The surface that the binder covered was a patch of helix, strand and loop on the ribosomal processing cysteine protease Prp from an Acholeplasmataceae bacterium. A helix ran through the patch, with a loop leading into one end and the edge of a strand lying alongside. The binder was a nanobody of 119 residues, numbered here sequentially along the chain rather than by an antibody convention.

Target sequence: MITYKQSFNQKNLESITISGHALFAPYGEDIVCAAVSTAVIMTINAIEKLNEKENIKVDLKEGYVKITVSKLTEVVRGLLENLIYSLDDIKSQFPKYLKEE

Starting nanobody: QVKLQESGGGLVQPGESLTLSCAVSVRISGGFLLGWYRQAPGKQREMVASIISESLGVYLDSVKGRFTVSRDNTKNTVKLQMNSLKPEDTAIYYCNALDFSGGSIDSYWGQGTQVTVSS

Backbone model:
């Protein structure tokens, strides 16, 4: 079971937390773990490619990631909202394996 | 098949530095998650550092400020700079690659390199 949660400060996205066994782990071979891990990493890569990496902080370890917004720009907002959209889509296809808290 | 080769381990004194290097047998792209893990005798393997983009690294709390992970996609290498080494850092260090570039996730391990920090 993988879970994700958004946190807001006065309607502004403050952070996204994603947790579950085998996330970002060498033994996470199931399709849901793989899809979620890929979505997170692609989002972080896009933020860096667009020169916005200073506007987020990433805490990542086995089974866990938290992306914290330090400056909410339109690039950071759009890419993090797209991450949530992607997680919502995976949840709709695999509701036994992924849920929003 | 991707192969990983670690190098740069050894015996050092406390406070000294080592650079670990990991050669990857195929071209590294932005679709790779590269990390360093370590395992001390009698302990579970733990993630030490992962480079999660071209330049953004994440670190185990006990090594933050002392260790730096980096990657060179043109040389197909990832490095771990280990400064201010402590006896607690003694372990076998493993390179790991998760390859997302082919539309699936494939996981690869090196054989490990020993780092020993004597007292």
């Amino acid at each position: 079971m993988i879970t994700y949660k958004q946190s807001f400060n006065q309607k502004n996205l403050e952070s996204i937390t994603i947790s579950g066994h085998a996330l970002f782990a060498p033994y996470g071979e199931d399709i849901v773990c793989a899809a979620v891990s890929t979505a997170v990493i692609m989002t972080i890569n896009a933020i860096e490619k667009l020169n916005e990496k200073e506007n987020i902080k990433v805490d990542l370890k086995e089974g866990y990631v938290k992306i914290t917004v330090s400056k909410l720009t339109e690039v950071v907002r759009g890419l993090l909202e797209n991450l949530i959209y992607s997680l919502d889509d995976i949840k709709s296809q695999f509701p036994k394996y992924l849920k929003e808290e | 098949q991707v192969k990983l080769q670690e190098s740069g381990g050894g015996l050092v004194q406390p406070g000294e530095s080592l650079t670990l290097s990991c050669a990857v047998s195929v071209r590294i792209s932005g679709g790779f998650l590269l990390g360093w893990y370590r395992q001390a005798p009698g302990k579970q393997r733990e993630m030490v550092a992962s480079i999660i983009s071209e330049s953004l690294g994440v670190y185990l709390d006990s090594v933050k400020g002392r260790f730096t992970v980096s990657r060179d996609n043109t040389k197909n290498t990832v490095k771990l700079q280990m400064n201010s080494l402590k006896p607690e850092d003694t372990a076998i260090y493993y390179c790991n690659a998760l390859d997302f570039s082919g539309g699936s996730i494939d996981s690869y391990w090196g054989q490990g390199t020993q780092v020993t920090v004597s007292s």

All the structures described here were computed, and every effect on binding was a prediction drawn from the modelled interface, not a measurement.

In the starting model, the nanobody's CDR3 lay over target loop residues F24 to P26 and helix residues A34 and S37. CDR1 met the middle of the helix at I41 and N45, while CDR2 covered I44, N45 and E48 and reached target K53, V58 and L60. Each variant was built on the best design so far, called the baseline, and compared with it.

The CDR3 mutation S107G was predicted to be harmless. Binder S107 had rested against target P26, which the glycine only grazed. Binder L98 and W109 also covered that proline in the starting model, which may explain why the serine could be spared. With nothing gained, the baseline was kept.

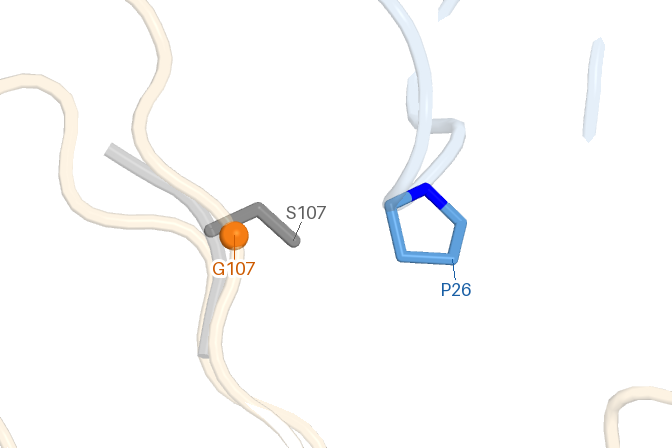
S107G is shown beside target P26, with the old side chain in gray, the new one in orange and target residues in blue, as in all the close-ups. In every panel, a dashed line is a polar contact in that particular model; the text follows the consensus of the predictions, so the two can differ.

For G30T/S55H, the predicted effect was negative. In CDR1, the backbone of G30 had made a hydrogen bond to target N45. In CDR2, S55 had bonded to target E48 through its backbone and to E48 and K53 through its side chain. The variant could not be placed reliably on the target, so its contacts were unknown. A histidine ring could hardly reproduce the geometry of a short hydroxyl, but the branched threonine might also have been at fault.

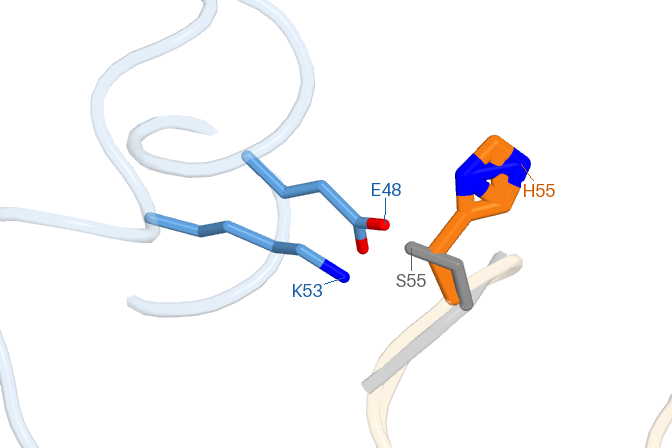
The S55H mutation is shown with target E48 and K53.

The variant S53V/N96K/L98R scored below the baseline. In CDR2, S53 had sat against target N45 and E48 and hydrogen-bonded to the glutamate. In CDR3, L98 had covered target F24, A25 and P26, and N96 had just brushed P26. No dependable binding mode emerged. Valine removed a hydroxyl, while lysine and arginine brought long, charged side chains toward a nonpolar patch, and any of these changes could have been costly.

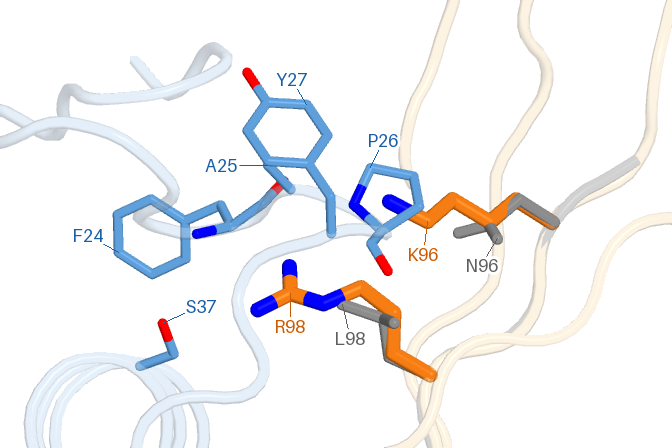
L98R and N96K are shown near target F24, A25, P26, Y27 and S37, with the variant laid onto the earlier design's pose.

S53K/F100P was predicted to weaken binding, and its position on the target was also uncertain. Lysine might seem a natural partner for target E48, but it was much longer than the serine that had fitted against the helix. Proline, meanwhile, replaced a CDR3 phenylalanine that had leaned on target S37. The two effects could not be separated.

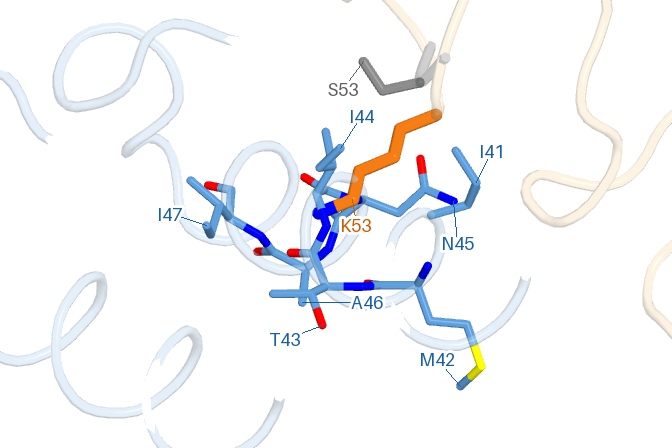
S53K is shown against the target helix from I41 to I47, with the variant laid onto the earlier design's pose.

With S53N alone, the modelled interaction got weaker. Here the loss could be assigned to one position. Asparagine is polar and can form hydrogen bonds, yet it gave no convincing pose in place of the serine next to target N45 and E48. Polarity was evidently not enough, and the likeliest inference was that the site had little room for a larger side chain.

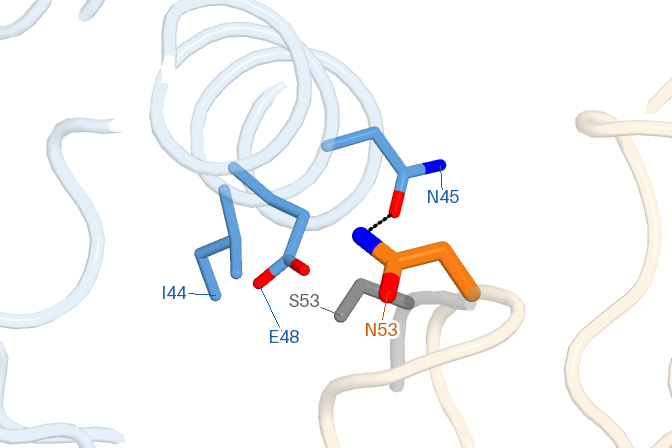
The S53N mutation is shown with target I44, N45 and E48.

The predicted effect of I52Y/S53N/N96L was negative as well. Binder I52, in CDR2, had made nonpolar contacts with target I44 and V58, between helix and strand, where tyrosine might have been too bulky. However, the variant had no trustworthy pose and included S53N, which was unfavorable by itself. It therefore said little about either the tyrosine or the leucine.

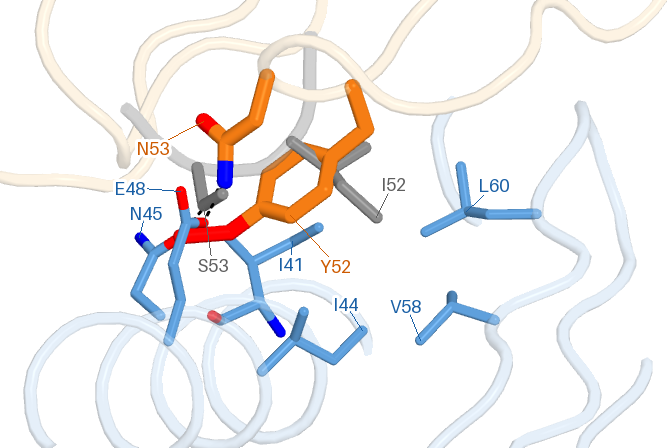
I52Y and S53N are shown among target I41, I44, N45, E48, V58 and L60.

G103Y, in CDR3, left predicted binding about the same. The glycine had made no consistent contact, and the tyrosine merely skimmed target I31 and A34. Elsewhere, binder E54 gained a salt bridge to target K49, while binder S53 stopped packing against E48. The large ring probably buried too little surface to matter, and it was not adopted.

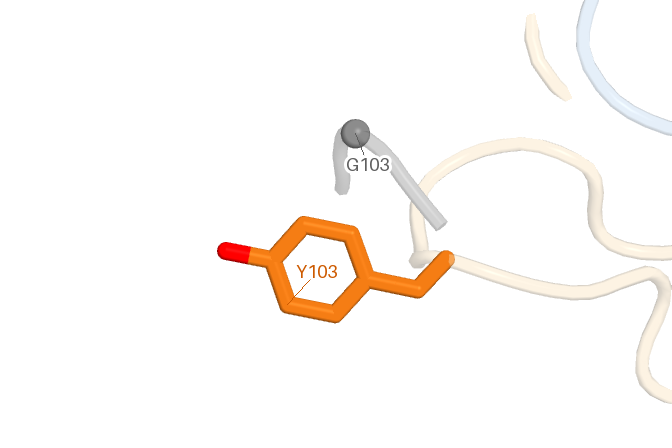
G103Y is shown with the old binder laid onto the new pose, and no target residue is near enough to be drawn.

G30S/S53G scored level with the baseline. Binder S30 preserved the backbone hydrogen bond to target N45. G53 gave up the serine's contacts with target E48 but bonded to N45 through its own backbone. Binder M47 picked up target L60, and binder I52 lost target V58. Since glycine was tolerated in this pair, whereas every variant with a larger residue at 53 had scored lower, small size seemed more important there than the hydroxyl. The starting design remained the baseline.

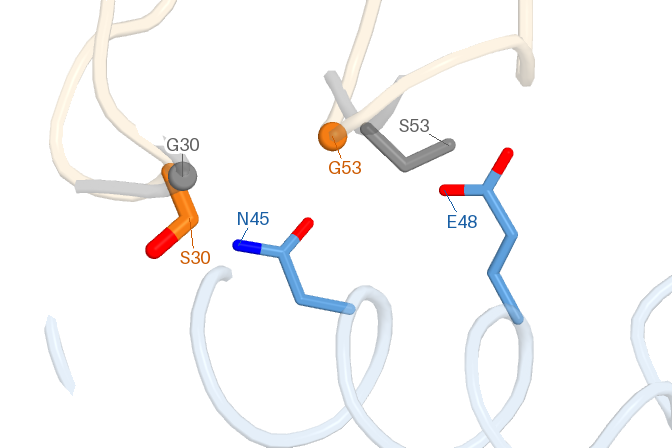
S53G and G30S are shown with target N45 and E48.

G31M/S50P was predicted to strengthen binding. Neither original residue had made lasting contact with the target. In CDR1, M31 now lay against target T38 and M42, and in CDR2, P50 met target L60. Binder framework residue Y37 also gained packing and a hydrogen bond with target E62, although binder S53 no longer packed against N45. A flexible methionine and a compact proline ring both suited such largely nonpolar surfaces, so the gain plausibly came from burying more of them. Their separate shares were unknown, and the pair entered the baseline together.

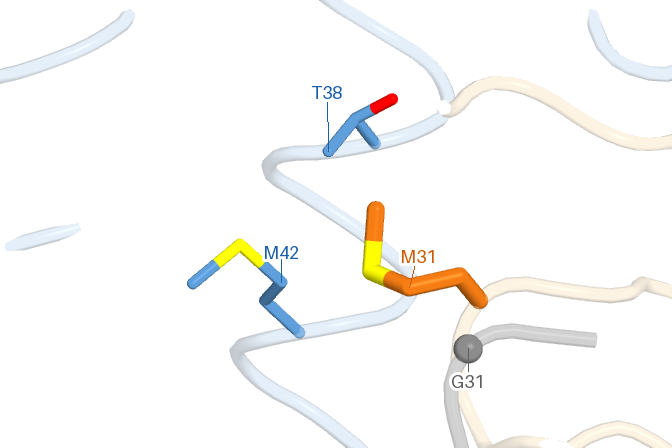
The G31M mutation is shown with target T38 and M42.

The CDR3 pair F100Q/I105F was predicted to be harmful. In the new baseline, F100 had covered target S37, T38 and I41, whereas glutamine made only a glancing contact with T38. Binder I105 had fitted against target G28, C33 and A34, of which phenylalanine retained only A34. Binder M31 also lost T38, and Y37 lost its hydrogen bond to E62. New contacts, including a salt bridge from binder R45 to target E62 and a hydrogen bond from S107 to the backbone of target P26, did not compensate. Poorer packing along the helix was the probable cause.

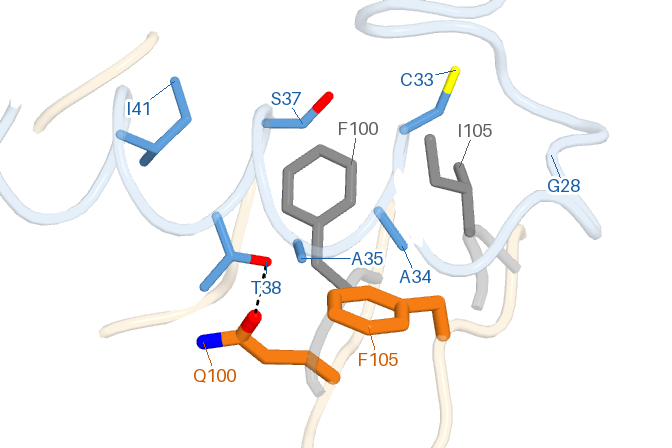
I105F and F100Q are shown with target G28, C33, A34, A35, S37, T38 and I41.

With L33I/S55E, the modelled interaction got much weaker, and no reliable pose was found. Binder L33, in CDR1, had been in contact with target F24, and isoleucine moved its branch point closer to the backbone. S55E replaced the hydroxyl that linked target E48 and K53 with a longer, negatively charged group. Repulsion from E48 was a reasonable suspicion, although the result did not isolate it.

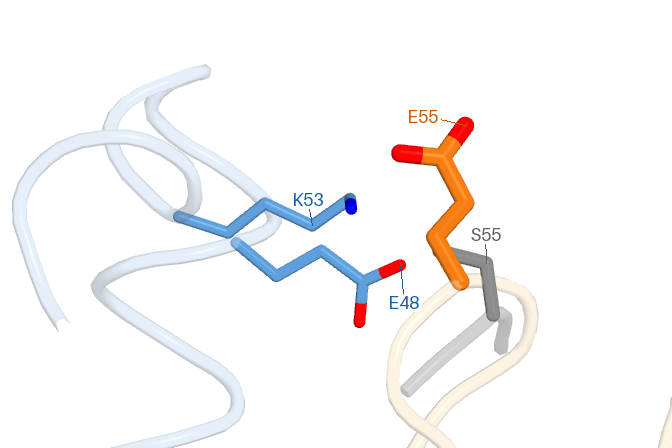
The S55E mutation is shown with target E48 and K53.

F100Y/G103P produced no clear change in predicted binding and was set aside. Tyrosine held on to target S37 and I41 but not T38, and P103 lost the glycine's faint contacts with target I31 and A34. Binder I105 slipped off G28 and C33, and I52 off target V58, while S53 regained N45. The contacts did not readily explain why these losses cost so little.

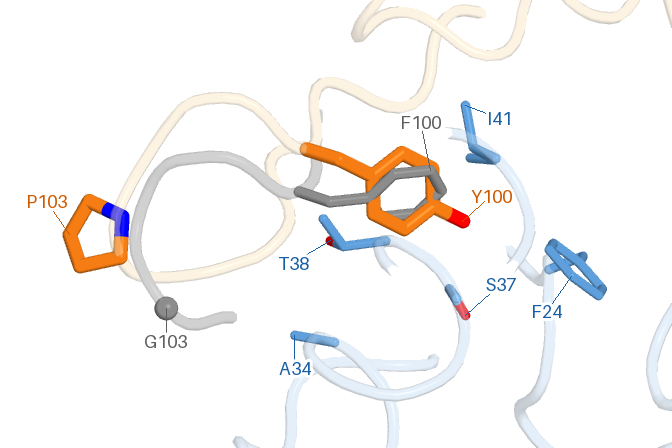
F100Y and G103P are shown with target F24, A34, S37, T38 and I41.

On its own, F100P was predicted to be harmless. Proline kept the packing on target S37 and T38 and added a backbone hydrogen bond to T38. It no longer reached target I41, but binder M31 took up that contact. Binder S53 again met N45, while binder E54 came close to the like-charged E48. An aromatic ring was thus dispensable at 100, which suggested that lysine had been the trouble in S53K/F100P. The baseline did not change.

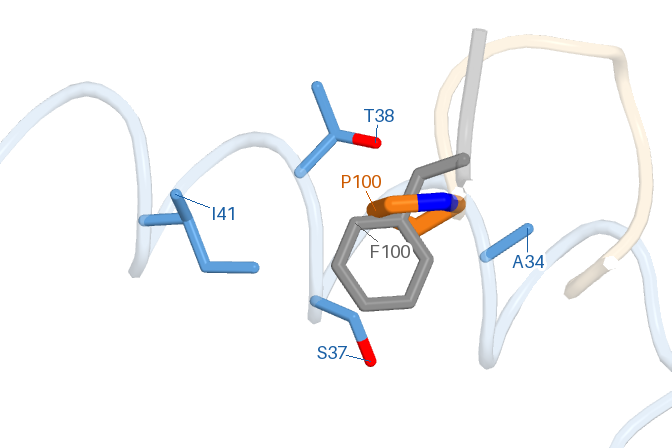
The F100P mutation is shown with target A34, S37, T38 and I41.

F100P/G103Y likewise scored about even with the baseline and was not kept. P100 touched target S37 and again bonded to T38 through its backbone, while Y103 only brushed target D30, I31 and A34. Binder M31 gained I41 and S104 gained target E29, but binder Y37 lost a contact with P26. As before, tyrosine at 103 appeared to find no snug site.

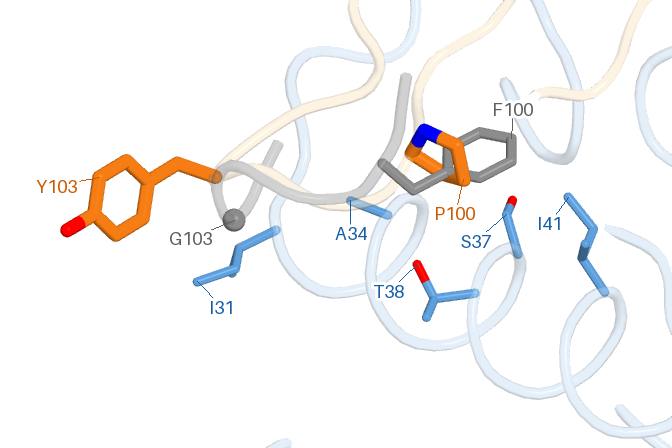
F100P and G103Y are shown with target I31, A34, S37, T38 and I41.

For L56I, in CDR2, the predicted effect was positive. Leucine had packed against target V58, and isoleucine reached target K53 as well, whose long carbon chain can serve as a nonpolar surface. Binder S53 gained packing and a hydrogen bond with N45, and E54 formed a salt bridge to target K49. Because the two side chains have the same size, the benefit presumably came from shape, perhaps by seating the whole loop better. L56I was carried forward.

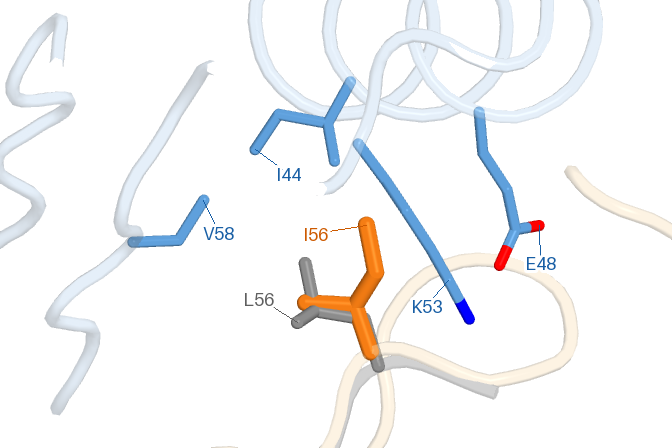
The L56I mutation is shown with target I44, E48, K53 and V58.

G30S/F100P/S104K scored above that baseline and replaced it. Binder S30 maintained the backbone bond to target N45. P100 matched the phenylalanine's contacts with S37 and I41 and added its backbone bond to T38. In CDR3, S104 had only grazed target E29 and A34, whereas K104 lay against E29. A positive charge suited that acidic loop, though the model showed packing rather than a salt bridge. The other two mutations had appeared in neutral variants, which made lysine an attractive explanation, but it was never tested alone.

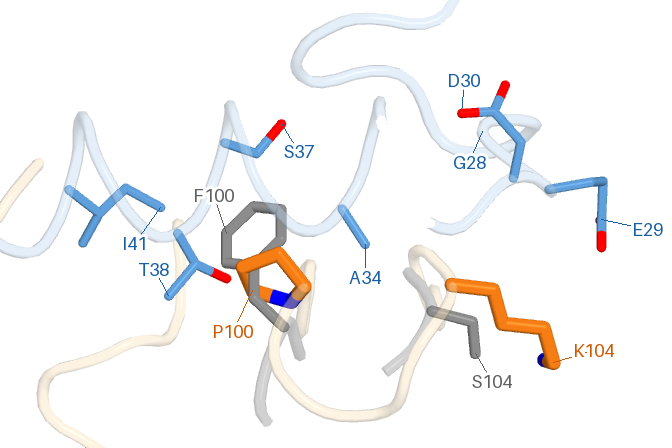
F100P and S104K are shown with target G28, E29, D30, A34, S37, T38 and I41.

F32W/G103S was predicted to be helpful. In place of the glycine's light contacts with target D30, I31 and A34, binder S103 formed a backbone-to-backbone hydrogen bond with I31. Serine may have favored a loop conformation that tyrosine and proline had not. Neither phenylalanine nor tryptophan at CDR1 position 32 made steady contact with the target, so any contribution from there went unexplained. Both mutations joined the baseline.

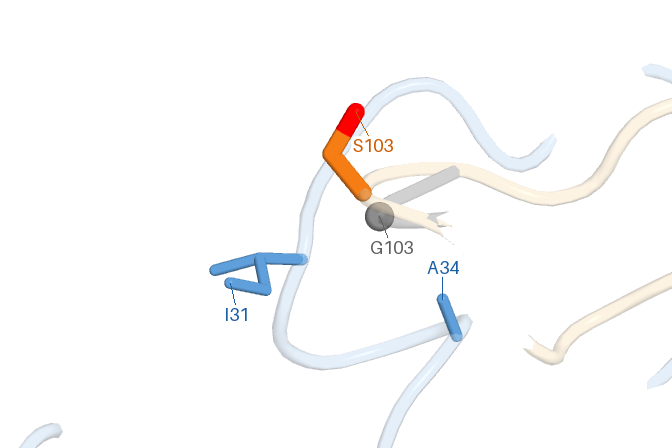
The G103S mutation is shown with target I31 and A34.

L33I/S107T was predicted to weaken binding and was discarded. Binder L33 had spanned target F24 and L60, while isoleucine kept F24 but exchanged L60 for I41. T107 stayed against target P26 and added a hydrogen bond to its backbone, so an extra bond was no guarantee of improvement. Both variants containing L33I had scored lower, hinting that leucine fitted better, but neither tested the mutation alone.

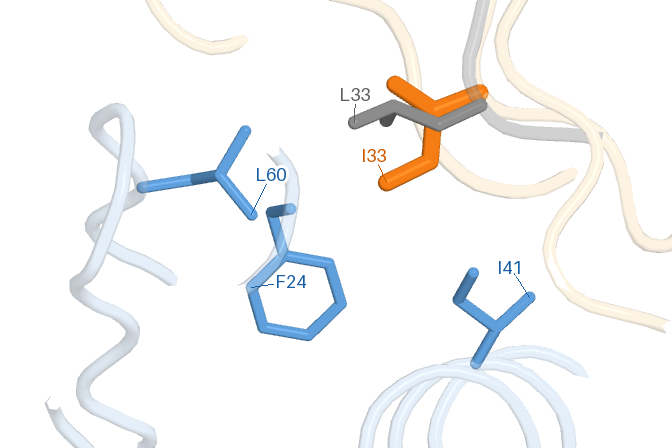
The L33I mutation is shown with target F24, I41 and L60.

The best design was therefore the baseline carrying G30S/G31M/F32W/S50P/L56I/F100P/G103S/S104K. It scored far above the starting nanobody and had a confidently predicted interface.

Final nanobody: QVKLQESGGGLVQPGESLTLSCAVSVRISSMWLLGWYRQAPGKQREMVAPIISESIGVYLDSVKGRFTVSRDNTKNTVKLQMNSLKPEDTAIYYCNALDPSGSKIDSYWGQGTQVTVSS

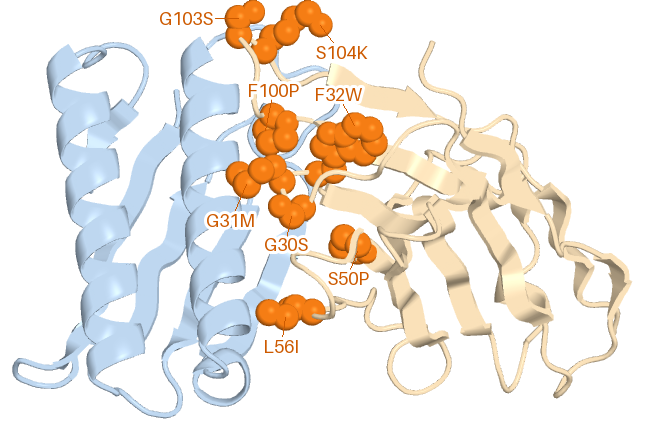
The whole final complex is shown with the target in pale blue, the binder in pale orange and the side chains that differ from the start as orange spheres.

Taken together, the predictions favored a binder with well-fitted nonpolar side chains across this surface. On the helix, these were binder M31 against target T38, I41 and M42, I52 against I41 and I44, and I105 against C33 and A34. Along the strand, binder M47, P50, I56 and V58 covered the stretch from target V58 to K61. On the loop from target F24 to P26, the contacts came mainly from binder L33, L98 and W109. Position 100 accepted proline or an aromatic ring.

The favored polar contacts came largely from small residues and backbone: binder S30 and S53 at target N45, S55 at target E48 and K53, and S103 at target I31. At the edges, binder Y37 bonded to target E62 and K104 lay against target E29. The clearest thing to avoid was a side chain larger than serine at binder position 53. On less direct evidence, the predictions also disfavored bulk or negative charge at 55, charged residues at 96 and 98, isoleucine at 33, and glutamine at 100 combined with phenylalanine at 105.